# Sequence edits to a minibinder against a Dactylosporangium antitoxin

The target is a Dactylosporangium protein annotated as an antitoxin with an Xre/MbcA/ParS-like toxin-binding domain, and the sequence used may cover only one domain. Its site is mostly helical, with nonpolar patches flanked by charged residues.

Target sequence: MTVGVLSTSGIDRCVALLGEELTAYIAGAASVGEFHRWRTDRVRWSQFAVRIQGAVEVADTFARANRLGAAAGWLREVGAAGVAGRSPARLLREATGDTFKRVLDSAERFTRR

Starting minibinder, 67 residues: SEEERVIREAASVLIFFIARRMRRSRDSEKVAEGREVIRRARELLRNGDVEEAFDILLQFYEALNSQ

Here is the predicted structure of the unmutated complex.
Amino acid sequence: MTVGVLSTSGIDRCVALLGEELTAYIAGAASVGEFHRWRTDRVRWSQFAVRIQGAVEVADTFARANRLGAAAGWLREVGAAGVAGRSPARLLREATGDTFKRVLDSAERFTRR
Amino acid sequence: SEEERVIREAASVLIFFIARRMRRSRDSEKVAEGREVIRRARELLRNGDVEEAFDILLQFYEALNSQ
Repeated sequence: MTVGVLSTSGIDRCVALLGEELTAYIAGAASVGEFHRWRTDRVRWSQFAVRIQGAVEVADTFARANRLGAAAGWLREVGAAGVAGRSPARLLREATGDTFKRVLDSAERFTRR
Repeated sequence: SEEERVIREAASVLIFFIARRMRRSRDSEKVAEGREVIRRARELLRNGDVEEAFDILLQFYEALNSQ
């Protein structure tokens, strides 16, 4: 009983908030084209869906601070989440459980100034 | 299995996302719903029903996003 529709709506939301290229990158794809092919691949849904939901969490954090327009730039900025050499988007792309908390805490700190 | 392990980890991350939202929410009824969904999902995870746990967590989280 998959809820591919819910996963699809989360992807569409992330694309709307952050764009296709950034969404594909965070999901772990090598290109937007590969990402589009993945959307039919059941085997990977749960892992890349969570990365996408993490990106949505970041965008939500920026939106709640009335700064949504800065979210994509912040996600691309190397070092913005406090890890040298890595952007927040790269951290989400490579995420294990604790990494999501680090990125979201950094987004909260950034947006609260 | 490997797929089961991946789904279990994804469910755990969704629990974290929902708990984060509930900590910020002023809607006590929604907070109670979120905590119940988390409790149920954890029970399902313990019983090995990882797909169902992931599904109920994702459905609740997506509903939060539409508010």

The binder meets the site through its first and third helices. Each trial edits the parent sequence, meaning the best design up to that point. All structures and binding changes come from computational prediction, and none is measured in the lab.

Trial 1. The edits are Val6 to Ile and Ala10 to Phe, both in the binder's first helix. Val6 touches target Gln47, and Ala10 lies against target Ser46 and Val50. The variant outperforms the starting design in silico and becomes the parent sequence. Ile6 keeps the Gln47 contact, while Phe10 packs against target Gln47, Val50 and Phe100. The ring plausibly covers nonpolar surface that alanine cannot reach, although neither edit is tested alone.

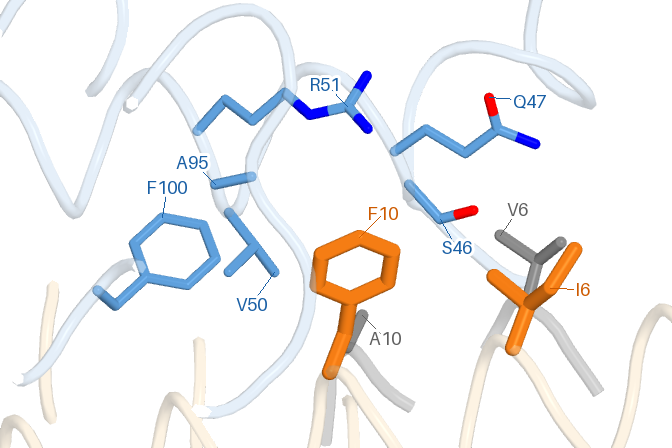
Ala10 to Phe and Val6 to Ile near target Gln47, Val50 and Phe100, with old side chains gray, new ones orange and target residues blue. These views use one predicted model apiece and draw its polar contacts as dashes; the text follows the consensus of the predictions, so the two can differ.

Trial 2. Binder Arg24, in the first helix, changes to His. The arginine rests against target Arg64, bringing positive charges together. Predicted binding is improved, and the edit is carried forward. His24 still packs against Arg64 and now hydrogen-bonds to it, so a mostly neutral side chain probably relieves the repulsion. Elsewhere, binder Glu3 and Ile6 gain contact with target Val43, and Phe10 with target Thr96.

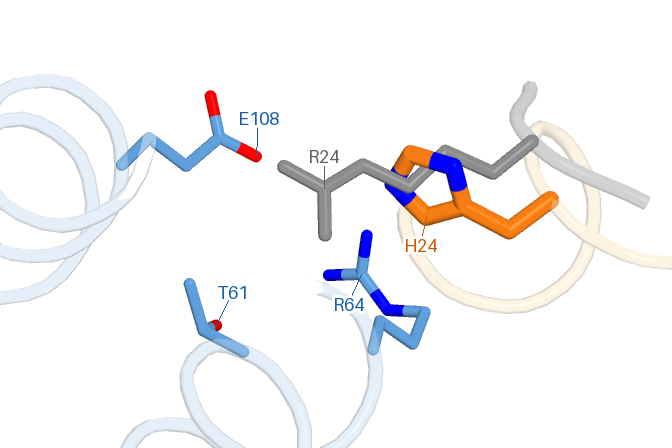
Arg24 to His beside target Thr61, Arg64 and Glu108.

Trial 3. The edit is Glu51 to Lys in the binder's third helix. Glu51 packs against target Arg42 and hydrogen-bonds to it through the binder backbone. Predicted affinity is much lower. Lys51 holds no stable contact, and the binder's contacts with target Val43 and Thr96 disappear. Repulsion between the lysine and Arg42 is a likely cause.

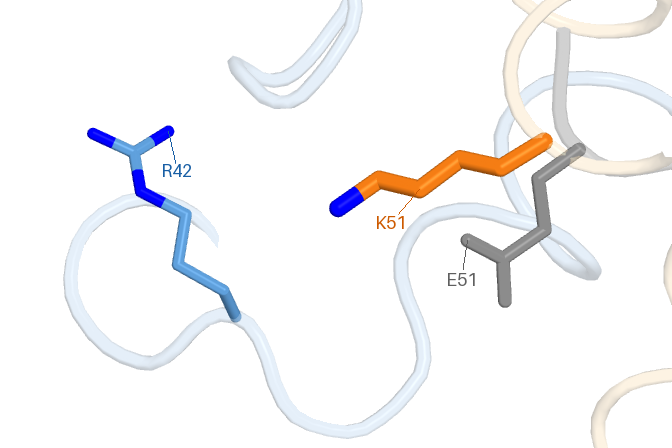
Glu51 to Lys next to target Arg42.

Trial 4. In the binder's first helix, Leu14 changes to Met and Phe17 to Tyr. Leu14 touches target Val50, and Phe17 sits among target Val50, Gln53, Gly54, Glu57, Phe100 and Leu104. The pair is expected to reduce affinity sharply. Met14 keeps its contact and Tyr17 adds hydrogen bonds to the target backbone at Val50 and Gly54, but binder Ile6 leaves target Val43 and Gln47. Accommodating the hydroxyl may shift the helix, though the methionine could also contribute.

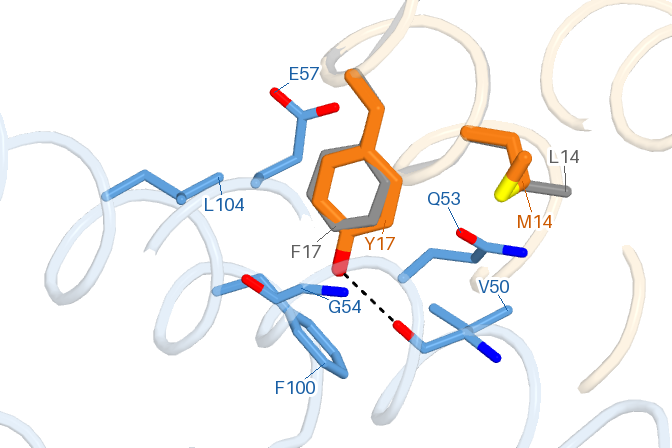
Phe17 to Tyr and Leu14 to Met among target Val50, Gly54, Phe100 and Leu104.

Trial 5. Binder Glu51, the neighbor of target Arg42, is shortened to Asp. Predicted binding is essentially unchanged, and the parent sequence keeps Glu51. Asp51 preserves the packing and backbone hydrogen bond and adds a salt bridge to Arg42. Given the lysine result, charge seems to matter more here than length.

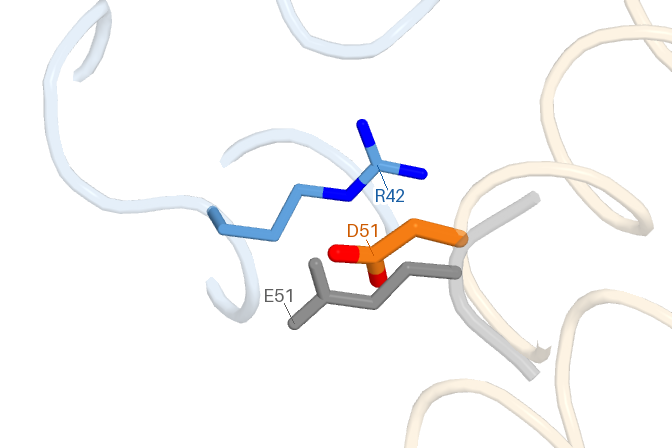
Glu51 to Asp next to target Arg42.

Trial 6. The edits are Glu3 to Met and Arg21 to Glu in the binder's first helix. Glu3 touches target Val43, and Arg21 forms salt bridges with target Glu57 and Asp60. The variant underperforms badly in silico. No reliable complex is predicted, so new contacts cannot be assigned. A carboxylate facing these acidic residues would probably be repelled, but the effect of Met3 is not separable.

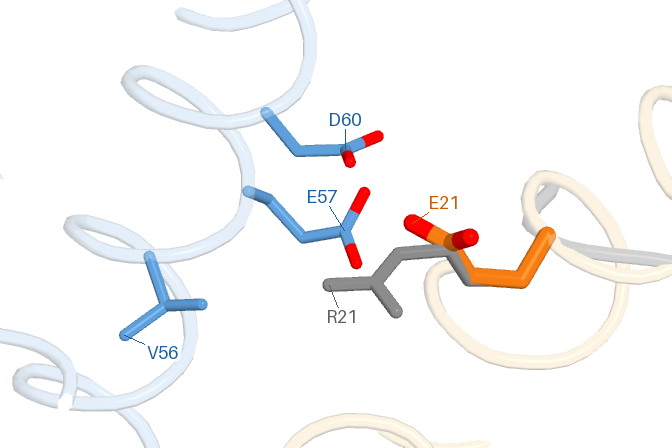
Arg21 to Glu, laid onto the parent's pose, near target Val56, Glu57 and Asp60.

Trial 7. Binder Arg20 changes to Lys, and Glu62, in the third helix, to Thr. Arg20 forms salt bridges with target Glu57 and Glu108, hydrogen-bonds to Thr61 and packs against Leu104, while lying near the like-charged Arg64. Glu62 touches target Leu6 and hydrogen-bonds to Gln53. Predicted binding is greatly reduced, and the binder's placement becomes uncertain. Lysine keeps the charge but may not span the partners of arginine's broad guanidinium group, and threonine may fall short of Gln53.

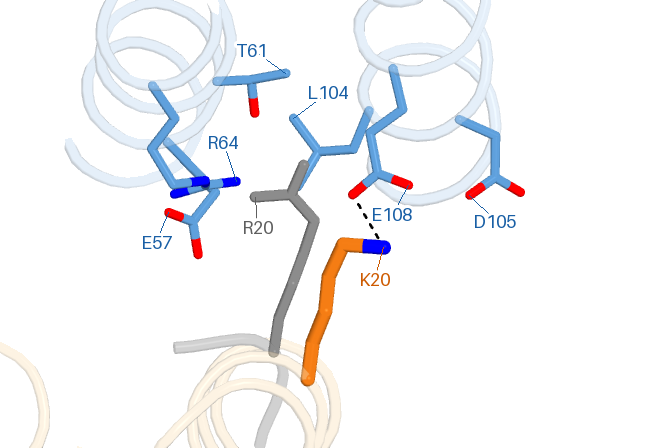
Arg20 to Lys near target Glu57, Thr61, Leu104 and Glu108.

Trial 8. The edits are Phe54 to Ser and Glu62 to Gly in the binder's third helix. Phe54 lies against target Ser46 and Val50, and Glu62 contacts target Leu6 and Gln53. Predicted affinity is far lower, with no dependable binding mode. Serine removes a large nonpolar surface, while glycine removes a polar side chain and tends to destabilize helices. Either could be responsible.

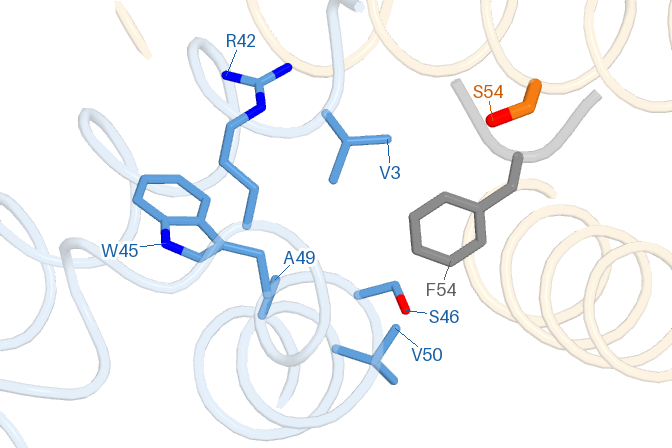
Phe54 to Ser near target Trp45, Ser46, Ala49 and Val50.

Trial 9. Binder Arg20 changes to Asp and Arg21 to Trp. Between them, the arginines pair with target Glu57, Asp60 and Glu108. These edits are expected to reduce affinity severely, and the model cannot place the binder with confidence. The likely reason is that an acidic patch loses its positive partners and faces an added negative charge.

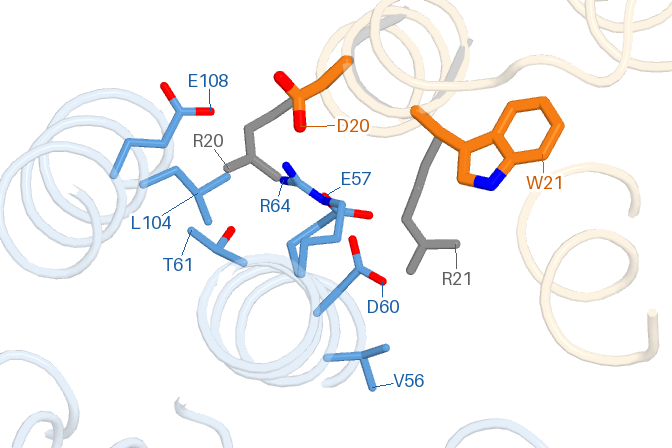
Arg20 to Asp and Arg21 to Trp, laid onto the parent's pose, near target Glu57, Asp60 and Glu108.

Trial 10. The edits are His24 to Glu and, in the binder's third helix, Asn65 to Lys. His24 hydrogen-bonds to target Arg64, while Asn65 touches target Arg13 and hydrogen-bonds to Gln53. The variant strongly underperforms the parent sequence in silico. Glu24 gains a salt bridge with Arg64 but approaches the like-charged target Glu108, and Lys65 only grazes Arg13 and Gln53. Repulsion at either position, or the lost hydrogen bond to Gln53, may outweigh the new ion pair.

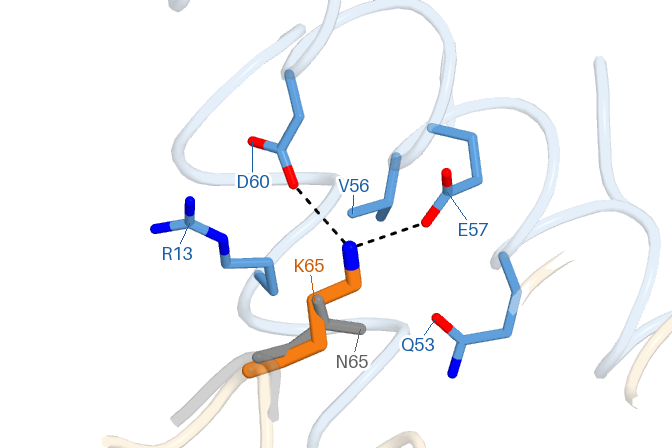
Asn65 to Lys near target Arg13, Gln53 and Glu57.

Trial 11. In the binder's first helix, Glu9 changes to Asp and Phe16 to Tyr. Glu9 hydrogen-bonds to the backbone of target Gly97, and Phe16 rests on target Lys101. Predicted binding is much reduced. Tyr16 touches Lys101 and target Leu104, but Asp9 has no lasting contact, and binder Phe10 loses target Thr96. Aspartate may be too short to reach this loop, although the edits are not isolated.

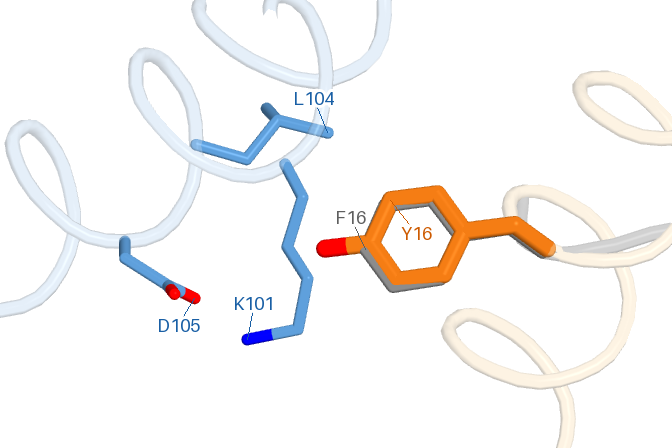
Phe16 to Tyr beside target Lys101, Leu104 and Asp105.

Trial 12. Binder Ser66, which ends the third helix without a stable target contact, changes to Ala. Predicted affinity is far lower. Ala66 also stays clear of the target, yet binder Arg21 loses its salt bridge to target Asp60, and Glu51 loses target Arg42. Nothing at the edited position explains these distant changes.

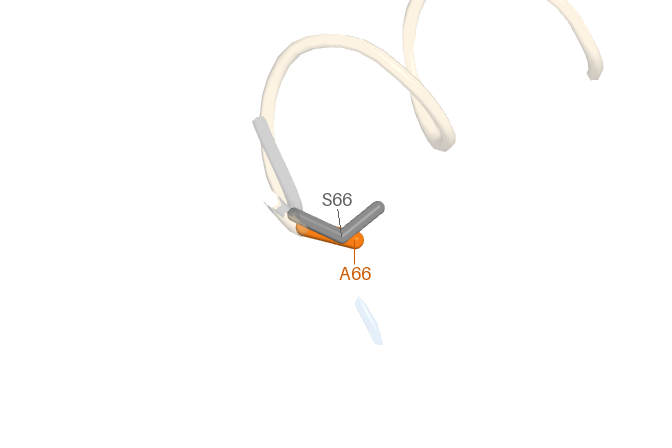
Ser66 to Ala, with no target residue close enough to be drawn.

Trial 13. The edits are Phe17 to Leu and, in the binder's third helix, Leu58 to Asn. Phe17 occupies the pocket around target Gly54, Phe100 and Leu104, whereas Leu58 only brushes target Trp45, Ala49 and Gln53. The variant underperforms by a wide margin in silico and yields no trustworthy complex. Leucine may underfill the pocket, and a polar Asn58 could disturb the binder's own packing.

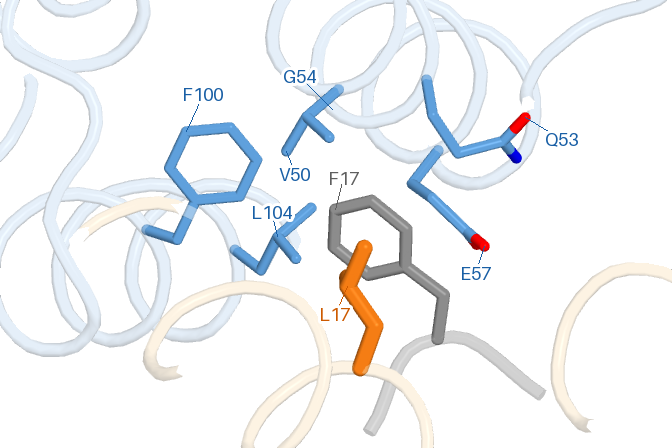
Phe17 to Leu among target Val50, Gly54, Phe100 and Leu104.

Trial 14. Binder Arg20 changes to Glu, and Tyr61, in the third helix, to Ser. Arg20 bridges target Glu57 and Glu108, while Tyr61 packs against target Gln53 and Glu57 and hydrogen-bonds to the latter. Predicted binding is reduced. Glu20 sits near the like-charged Glu108, and Ser61 scarcely reaches Gln53. Both edits remove partners of Glu57, which probably contributes.

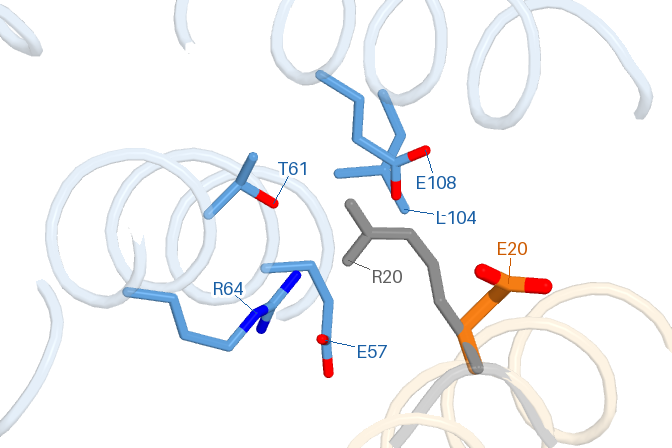
Arg20 to Glu near target Glu57, Arg64 and Glu108.

Trial 15. Binder Phe17, seated in the pocket beside target Gly54, changes to Met alone. This edit is expected to reduce affinity greatly. Met17 touches target Gln53 and Phe100 but gives up Val50, Gly54, Glu57 and Leu104. Together with the tyrosine and leucine variants, this suggests that the pocket suits a flat, unsubstituted ring.

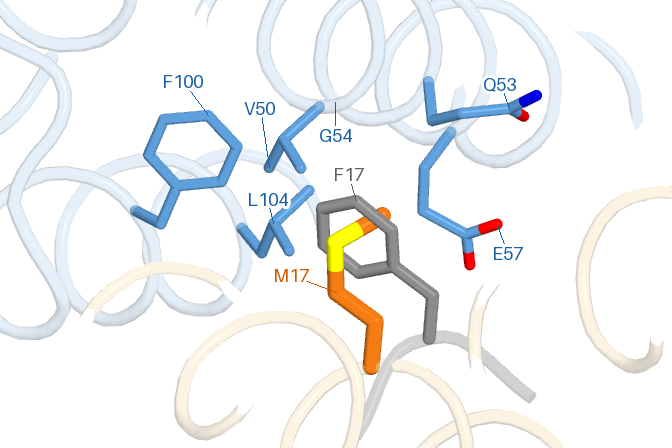
Phe17 to Met among target Val50, Gln53, Phe100 and Leu104.

Trial 16. The edit is binder Phe54 to Tyr, where the ring lies against target Ser46 and Val50. Predicted affinity is much lower. Tyr54 retains that packing and hydrogen-bonds to the Ser46 backbone, but the first helix loses its contacts with target Val43 and Thr96. The hydroxyl may alter how the binder sits, at a cost that its hydrogen bond does not repay.

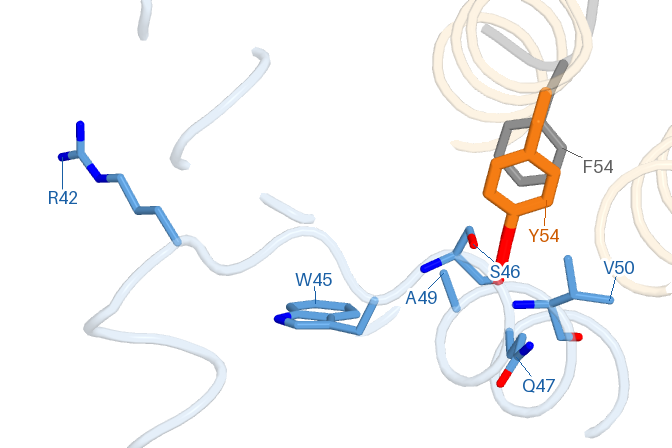
Phe54 to Tyr near target Ser46, Ala49 and Val50.

Trial 17. Binder Arg20 changes to Phe and Glu51 to Asp. Arg20 pairs with target Glu57 and Glu108, and Glu51 contacts target Arg42. Predicted binding is severely reduced, leaving no well-defined pose. Because Asp51 alone is neutral in trial 5, the likelier cause is Phe20, which cannot pair with the carboxylates.

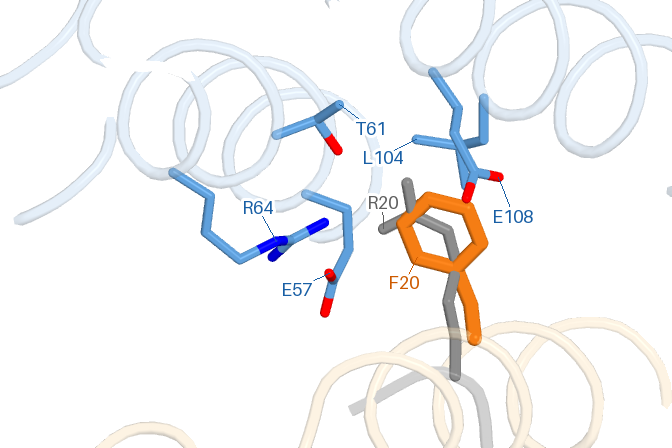
Arg20 to Phe near target Glu57, Leu104 and Glu108.

Trial 18. The edits are binder Arg20 to Val and Tyr61 to Phe. Both original residues make polar contacts with target Glu57, and Arg20 also reaches target Thr61, Leu104 and Glu108. The variant underperforms in silico. Val20 touches only Leu104 and Phe61 only target Gln53, suggesting that nonpolar packing does not replace the salt bridges and hydrogen bonds.

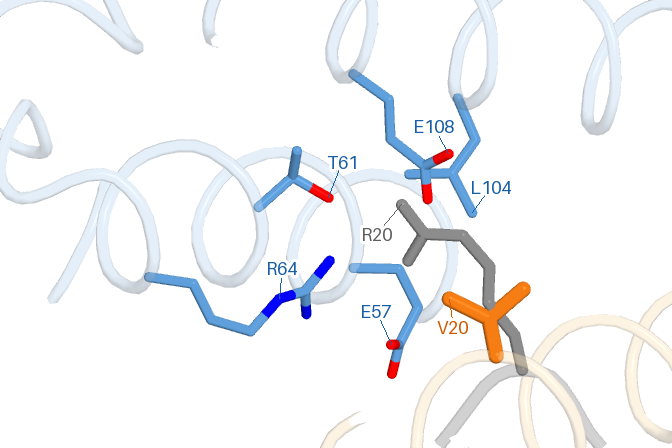
Arg20 to Val near target Glu57, Thr61, Leu104 and Glu108.

Trial 19. Binder Arg20, which links target Glu57, Thr61 and Glu108, changes to Glu alone. Predicted affinity is far lower. Glu20 loses those bonds and lies near the negative Glu108, so the charge reversal probably turns attraction into repulsion. The contacts do not explain why the predicted loss is milder alongside Ser61 in trial 14.

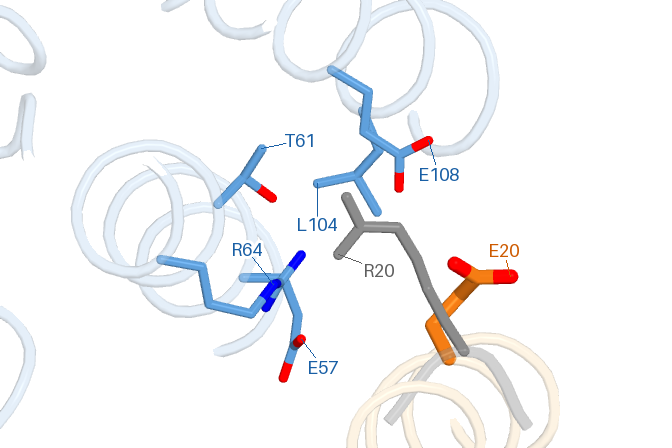
Arg20 to Glu near target Glu57, Thr61 and Glu108.

The best design is the product of trial 2, carrying Val6 to Ile, Ala10 to Phe and Arg24 to His. It outperforms the starting design by a large margin in silico, and its interface is predicted with confidence.

Final sequence: SEEERIIREFASVLIFFIARRMRHSRDSEKVAEGREVIRRARELLRNGDVEEAFDILLQFYEALNSQ

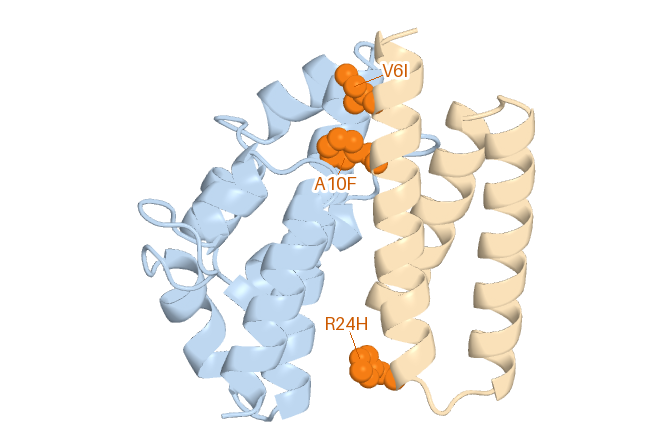
The final complex, with the target pale blue, the binder pale orange and the side chains that differ from the start as orange spheres.

The predictions favor a binder that covers the nonpolar surface around target Val50 and Phe100 with phenylalanines at positions 10, 17 and 54, with Ile6 alongside at target Val43 and Gln47. The acidic patch of target Glu57, Asp60 and Glu108 is best met by binder Arg20 and Arg21, with the clearest evidence for Arg20. Histidine is preferred at binder position 24, opposite target Arg64, and either acidic residue suits position 51, beside target Arg42. Binder Glu9, Tyr61, Glu62 and Asn65 supply hydrogen bonds that appear worth keeping, though each is changed only in combination with another edit.

The predictions disfavor reversing the charge at binder positions 20, 21 or 51, and replacing Phe17 or Phe54 with either a smaller side chain or tyrosine. In these models, a new hydrogen bond or salt bridge is no gain when contacts elsewhere are lost with it.